Researcher: The target is COMTD1 from Bugula neritina: MDYITYGSEENGNQSRGVIVYEDKSDMSKAAGRMEYMSKHRSPLLPVQEKLAKVTEQHSEGVMLSAPDSTMILTNMLKFSGAKKCIDVGVFTGYSALSWALSIPEDGKVVALDVSEEDASIGKPFWKEAGVEHKIDLRIAPANKSLQEMLDSGEGGSYDFMYIDADKEGYDTYYELGLKLLRAGGIIAIDNVS

The starting minibinder is: MSDDEKVIKIKGDGTILVYPNMEAMEKGEPVETMSVHIGGDDKEEQKELIKLFLKAAAKEAEN

Predicted structure:
Amino acid sequence: MDYITYGSEENGNQSRGVIVYEDKSDMSKAAGRMEYMSKHRSPLLPVQEKLAKVTEQHSEGVMLSAPDSTMILTNMLKFSGAKKCIDVGVFTGYSALSWALSIPEDGKVVALDVSEEDASIGKPFWKEAGVEHKIDLRIAPANKSLQEMLDSGEGGSYDFMYIDADKEGYDTYYELGLKLLRAGGIIAIDNVS
Amino acid sequence: MSDDEKVIKIKGDGTILVYPNMEAMEKGEPVETMSVHIGGDDKEEQKELIKLFLKAAAKEAEN
Repeated sequence: MDYITYGSEENGNQSRGVIVYEDKSDMSKAAGRMEYMSKHRSPLLPVQEKLAKVTEQHSEGVMLSAPDSTMILTNMLKFSGAKKCIDVGVFTGYSALSWALSIPEDGKVVALDVSEEDASIGKPFWKEAGVEHKIDLRIAPANKSLQEMLDSGEGGSYDFMYIDADKEGYDTYYELGLKLLRAGGIIAIDNVS
Repeated sequence: MSDDEKVIKIKGDGTILVYPNMEAMEKGEPVETMSVHIGGDDKEEQKELIKLFLKAAAKEAEN
């Protein structure tokens, strides 16, 4: 079993992580690179930790995506040079914050949710992190917002889409996402099963 | 023991599984799963691109 440790070994409370590759023969060259990232990767920013704690205290906080999975996605964004992202299911705004921190200054995150109350929790943290200008929060059903983006000529222009929302909508969000993403664009779907 | 070390399992089909520790992984009890898809019609090509993309992600930290 091949694995790479990640996290900070110098932090007394910082947990270490292990990455396991299912196909050992394909991952041998990647192991050294992932170990380097684990040793030199900065911890979460204080603003990210604060928003995560606020989210845990929310009445539906158990629905928050794990920061470790978000970290893998942010590495993919940085590596690919992604600039334009869609975040389906904003909740308290932790995912939108993470994407916005991982894209260039002229990048954009279109953040879609039906609850302005929940999404407004994240706005002060987006501002504190200096990334509020990258986040375009739209309060409406995500299928409607995604269709409007297509109707306005944005097809094929996005690099990344994250779906962590109502499961009943996932097929629709996926199909619209395929139309909005450029060739080689990435869709990540968060499943808790 | 180091049973509290988090484990992330990455599969060639784009599945990412997060476990709270090695024991949970051995029991098949993830706390989170993700499906990562790269646009395209060829499922074998998509699988190889996902593997390559995940392998290459480590290089960015060297800067």

How does it sit?

Modeller: Every structure and binding effect here is predicted, not measured. The binder's first strand pairs with target Val18 to Glu22, its third strand runs along target Gly185 to Asn191, and its second helix rests against target Met76 and Phe79. Each mutant is compared with the parent sequence, the best design so far.

Researcher: How does valine in place of binder Ile8 compare?

Modeller: Predicted affinity is about equal. The shorter side chain keeps the strand pairing but trades target Asp68 and Ile72 for Ile19.

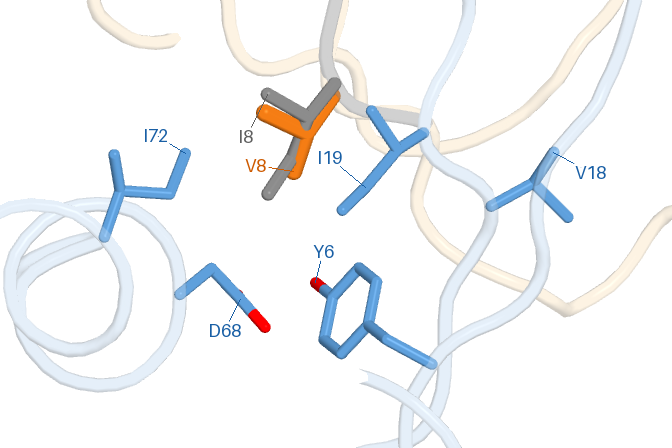
Valine (orange, new) in place of Ile8 (gray, old), with target Ile19, Asp68 and Ile72 (blue). Each close-up shows one of several predicted models, with close polar atoms joined by dashes; the text counts only contacts that most of the models share.

Researcher: Is glutamate in place of binder Leu54 an improvement?

Modeller: No, predicted binding is similar. This helix leucine only grazes target Met34, and the glutamate's placement is uncertain.

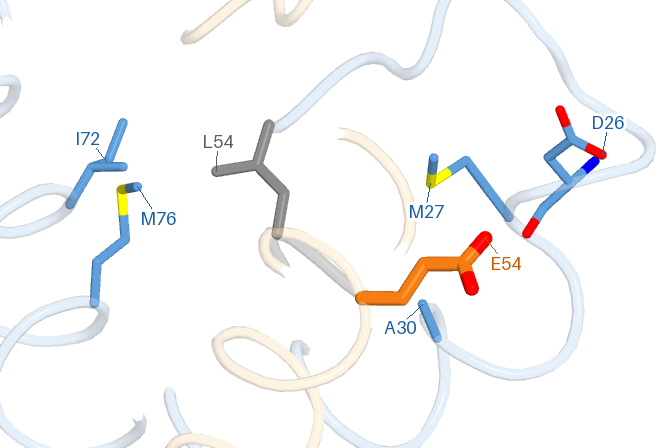
Glutamate in place of Leu54, with target Ala30 and Met76.

Researcher: Do phenylalanine in place of binder Val36 and leucine in place of Ile38 weaken binding?

Modeller: Yes, it is predicted to weaken. Val36 lies near target Leu73 and Met76, and Ile38 touches target Gly184. Crowding is possible, but the mutant has no reliable pose.

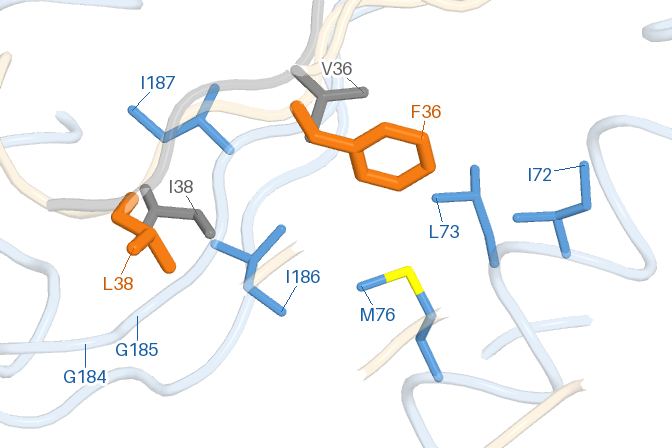
Phenylalanine and leucine in place of Val36 and Ile38, with target Leu73, Met76 and Gly184.

Researcher: How do glutamine in place of binder Phe53 and isoleucine in place of Ala58 fare?

Modeller: Computed affinity closely matches the parent sequence. The pose shifts, position 53 loses target Met76, and position 58 moves from target Arg33 to Lys167. New contacts elsewhere may compensate.

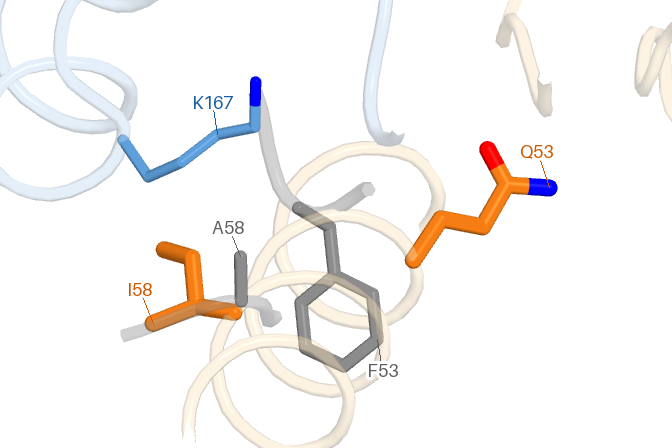
Glutamine and isoleucine in place of Phe53 and Ala58, with target Lys167.

Researcher: Does phenylalanine in place of binder Val7 help?

Modeller: Modelled binding is neither better nor worse. Valine brushes target Val18 and Val20, while the ring finds no lasting partner in a shifted pose.

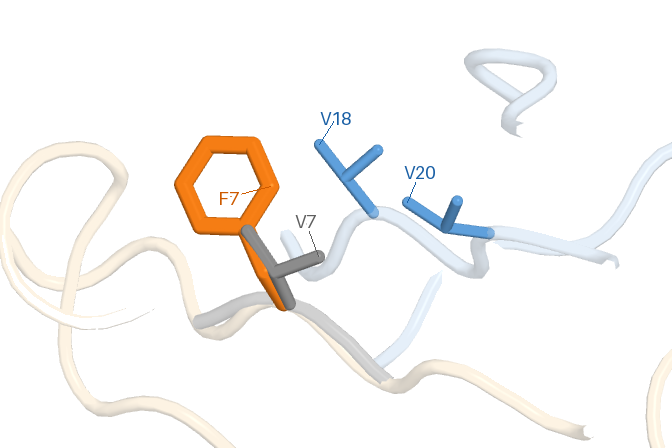
Phenylalanine in place of Val7, with target Val18 and Val20.

Researcher: Is binding weaker with leucine in place of binder Ala57?

Modeller: Not weaker, just equivalent in prediction. Leucine firms up a marginal contact with target Met37, without evident benefit.

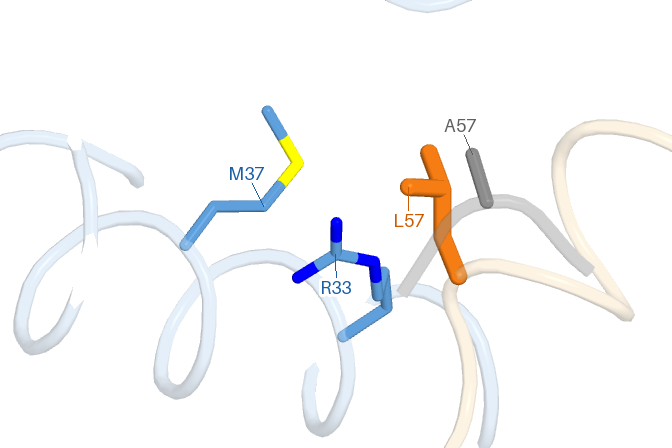
Leucine in place of Ala57, with target Arg33 and Met37.

Researcher: How do phenylalanine in place of binder Met25 and arginine in place of Thr33 compare?

Modeller: Expected affinity is similar, so the starting design remains the parent sequence. Position 25 exchanges target Met1 for Val20. Position 33 keeps its backbone hydrogen bond to target Asn191, which either residue can make.

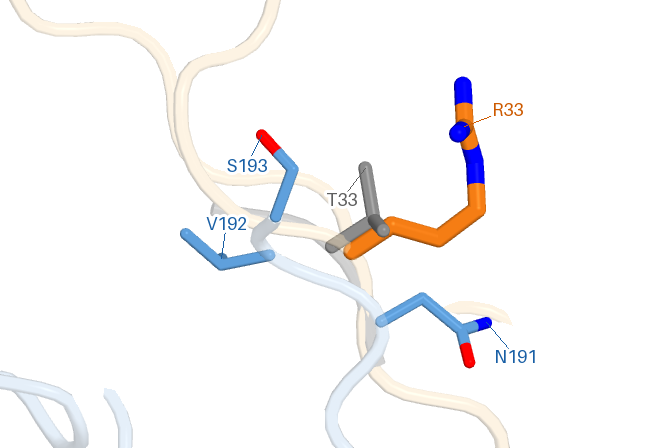
Arginine in place of Thr33, with target Asn191.

Researcher: Do arginine in place of binder Lys6, leucine in place of Ile10 and tyrosine in place of Glu60 improve binding?

Modeller: Yes, the predicted improvement is large, and all three carry forward. Arginine keeps the salt bridge to target Asp68, and leucine adds target Ile72 to its hydrophobic contacts. Tyrosine lies against target Asn75 and Lys78, where glutamate hardly reaches. No substitution can be credited alone.

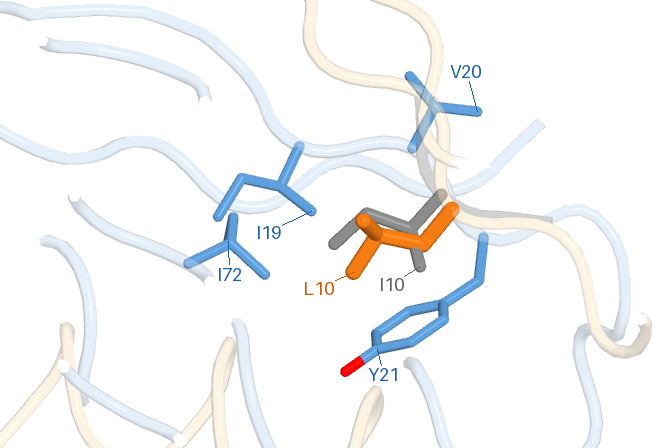
Leucine in place of Ile10, with target Ile19, Tyr21 and Ile72.

Researcher: Do phenylalanines in place of binder Leu10 and His37 weaken it?

Modeller: Yes, computed binding is weaker. The pose shifts and position 10 loses target Tyr21 and Ile72, while position 37 keeps target Tyr174 and Ile189. That suggests, without isolating it, a poor fit for the ring at 10.

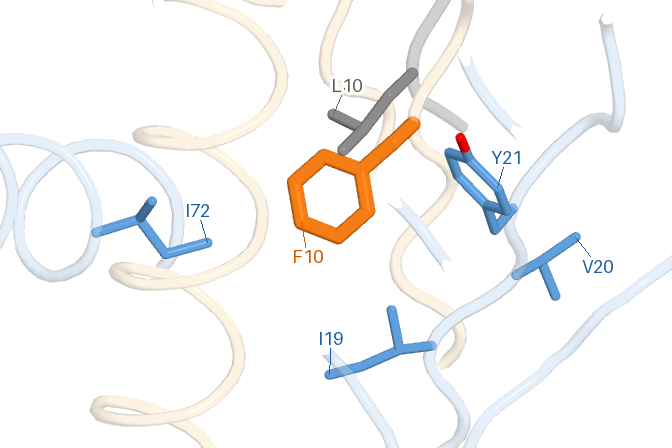
Phenylalanine in place of Leu10, with target Ile19, Tyr21 and Ile72.

Researcher: How does alanine in place of binder Gly39 compare?

Modeller: It is predicted to outperform the parent sequence, and is kept. Backbone bonds to target Gly184 and Gly185 persist, and alanine now nestles against target Leu181. Its methyl probably fills a small hydrophobic gap, though the pose also shifts.

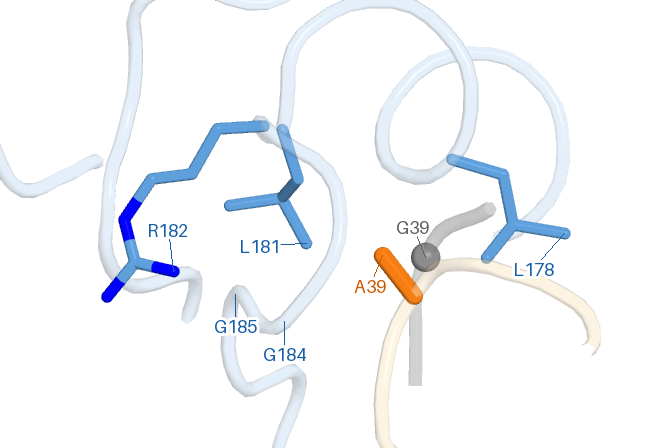
Alanine in place of Gly39, with target Leu181, Gly184 and Gly185.

Researcher: Are valine in place of binder Ile38 and tyrosine in place of Phe53 an improvement?

Modeller: Yes, modelled binding improves, and both stay. Valine still touches target Gly184. In a shifted pose, tyrosine keeps target Met76, adds Phe79 and Ile186, and hydrogen-bonds to the Gly184 backbone, which may anchor the ring.

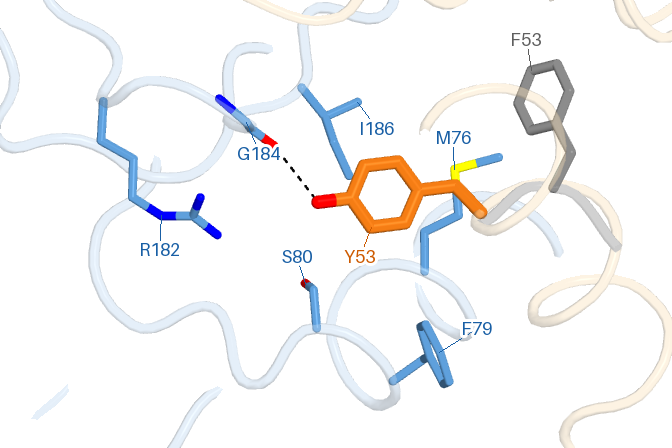
Tyrosine in place of Phe53, with target Met76, Phe79, Gly184 and Ile186.

Researcher: Do arginine in place of binder Lys55 and aspartate in place of Lys59 cost affinity?

Modeller: No, predicted affinity is equivalent. Position 55 trades a salt bridge with target Asp26 for contact with Ala30, and position 59 scarcely engages either way.

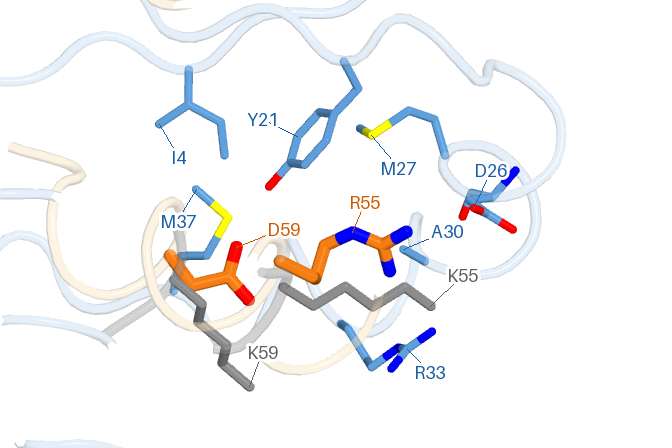
Arginine and aspartate in place of Lys55 and Lys59, with target Tyr21, Asp26 and Ala30.

Researcher: How do aspartate in place of binder Glu5 and methionine in place of Tyr60 fare?

Modeller: They beat the parent sequence in predicted affinity, and both carry forward. Aspartate turns a faint contact with target Arg16 into a salt bridge. Flexible methionine keeps target Asn75 and Lys78 and also reaches Met37. Either could explain the gain.

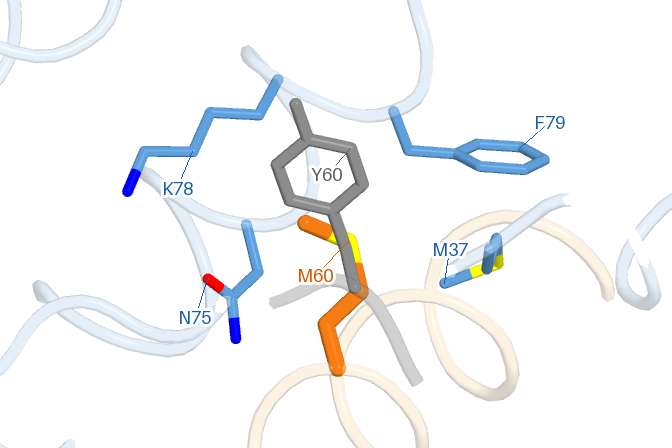
Methionine in place of Tyr60, with target Met37, Asn75 and Lys78.

Researcher: Do phenylalanine in place of binder Tyr53 and aspartate in place of Glu62 help?

Modeller: No, predicted binding regresses. The ring keeps its packing but, lacking the hydroxyl, loses the bond to target Gly184. Position 62 also lets go of target Ile4 and Arg41, so both may contribute.

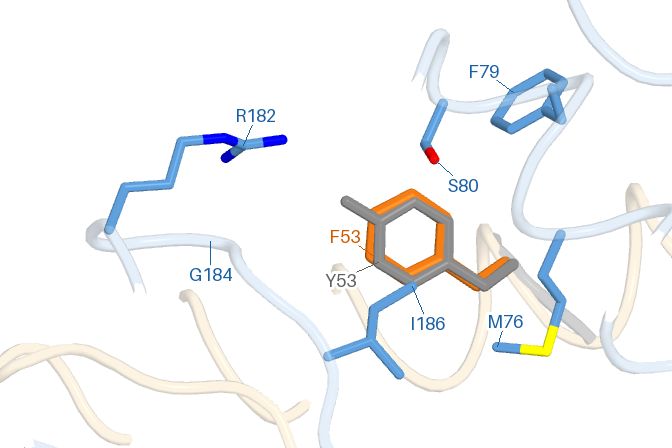
Phenylalanine in place of Tyr53, with target Met76, Phe79 and Gly184.

Researcher: Is binding weaker with glutamate in place of binder Lys59 and glutamine in place of Asn63?

Modeller: It is computed to be equivalent. Position 59 touches target Met34 with either charge. Glutamine loses target Tyr6 and Gly7 but retains the backbone bond to Thr5.

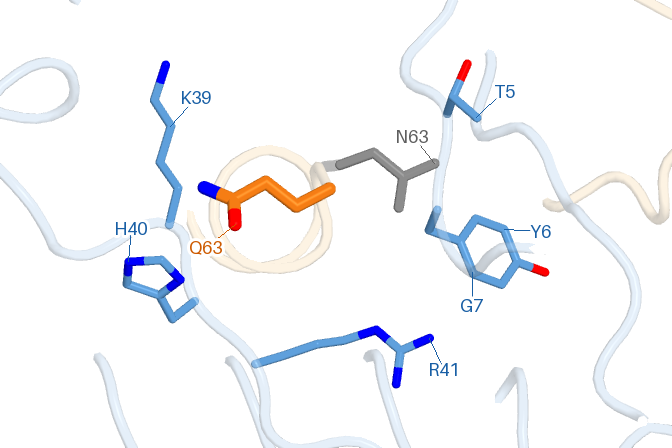
Glutamine in place of Asn63, with target Thr5, Tyr6 and Gly7.

Researcher: How do asparagine in place of binder Arg6 and leucines in place of Val31 and Tyr53 compare?

Modeller: The mutant falls short in predicted affinity. The pose shifts, and neutral asparagine hydrogen-bonds to target Asp68 but loses the salt bridge and its strand pairing. Position 53 retains only target Met76. A new backbone bond from position 31 to target Ser193 apparently cannot compensate.

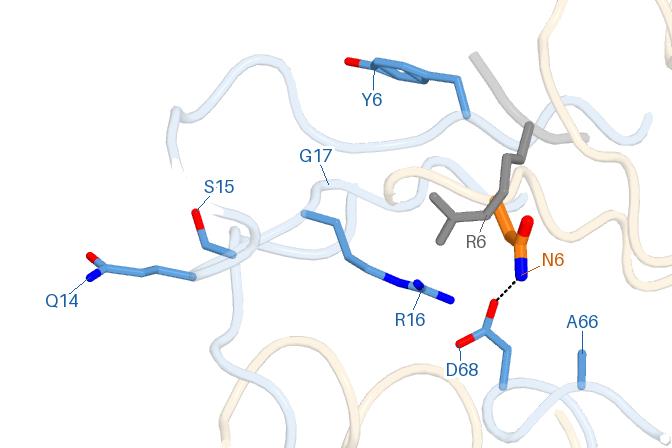
Asparagine in place of Arg6, with target Ser15, Arg16 and Asp68.

Researcher: Do leucine in place of binder Ser35, asparagine in place of Met60 and tryptophan in place of Asn63 improve binding?

Modeller: No, modelled binding worsens. Position 35 stays paired with target Ile189, but the short, polar asparagine loses methionine's packing, and tryptophan gives up target Thr5, Tyr6 and Gly7. These effects cannot be separated.

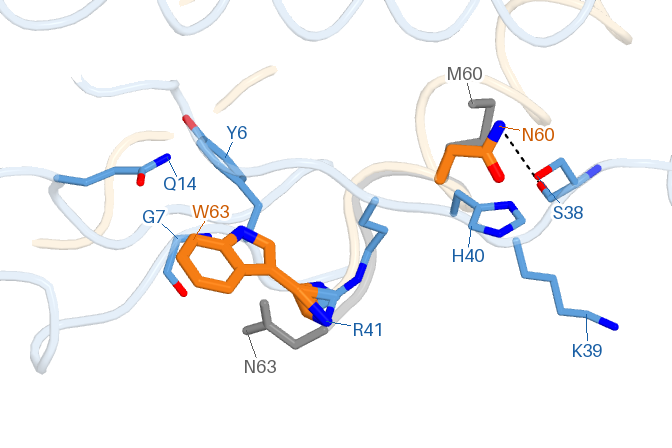
Asparagine and tryptophan in place of Met60 and Asn63, with target Tyr6, Gly7 and Arg41.

Researcher: Which design is best overall?

Modeller: The one carrying Asp5, Arg6, Leu10, Val38, Ala39, Tyr53 and Met60: MSDDDRVIKLKGDGTILVYPNMEAMEKGEPVETMSVHVAGDDKEEQKELIKLYLKAAAKMAEN

It is predicted to bind far better than the start, with a confidently modelled interface.

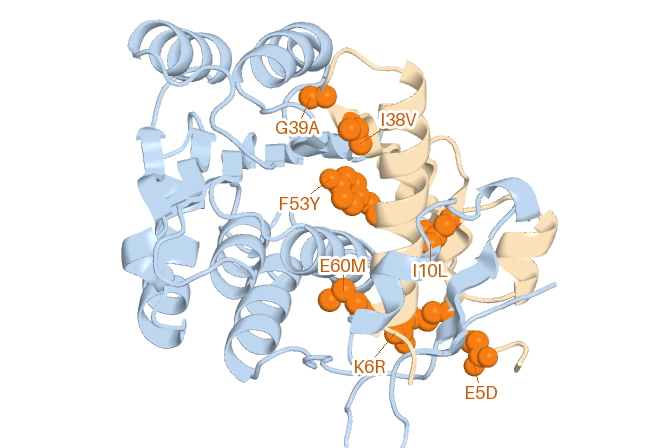
The final complex, with the target pale blue, the binder pale orange and changed side chains as orange spheres.

Researcher: What does this target want from a binder?

Modeller: The predictions favor two strands paired with the target's backbone, at binder positions 6 to 10 and 33 to 39, plus a helix covering target Met76 and Phe79. They favor aspartate at 5 and arginine at 6, opposite target Arg16 and Asp68, and leucine at 10 against target Ile19 and Tyr21. Compact valine and alanine suit 38 and 39. On the helix, tyrosine at 53 combines packing with a hydrogen bond, and methionine at 60 supplies nonpolar reach. Only the alanine's benefit is isolated.

They disfavor mutants with aromatic rings at 10 or 36, no charge at 6, no tyrosine at 53 once its hydrogen bond is established, or a short polar residue at 60, although each of these warnings comes from combined substitutions.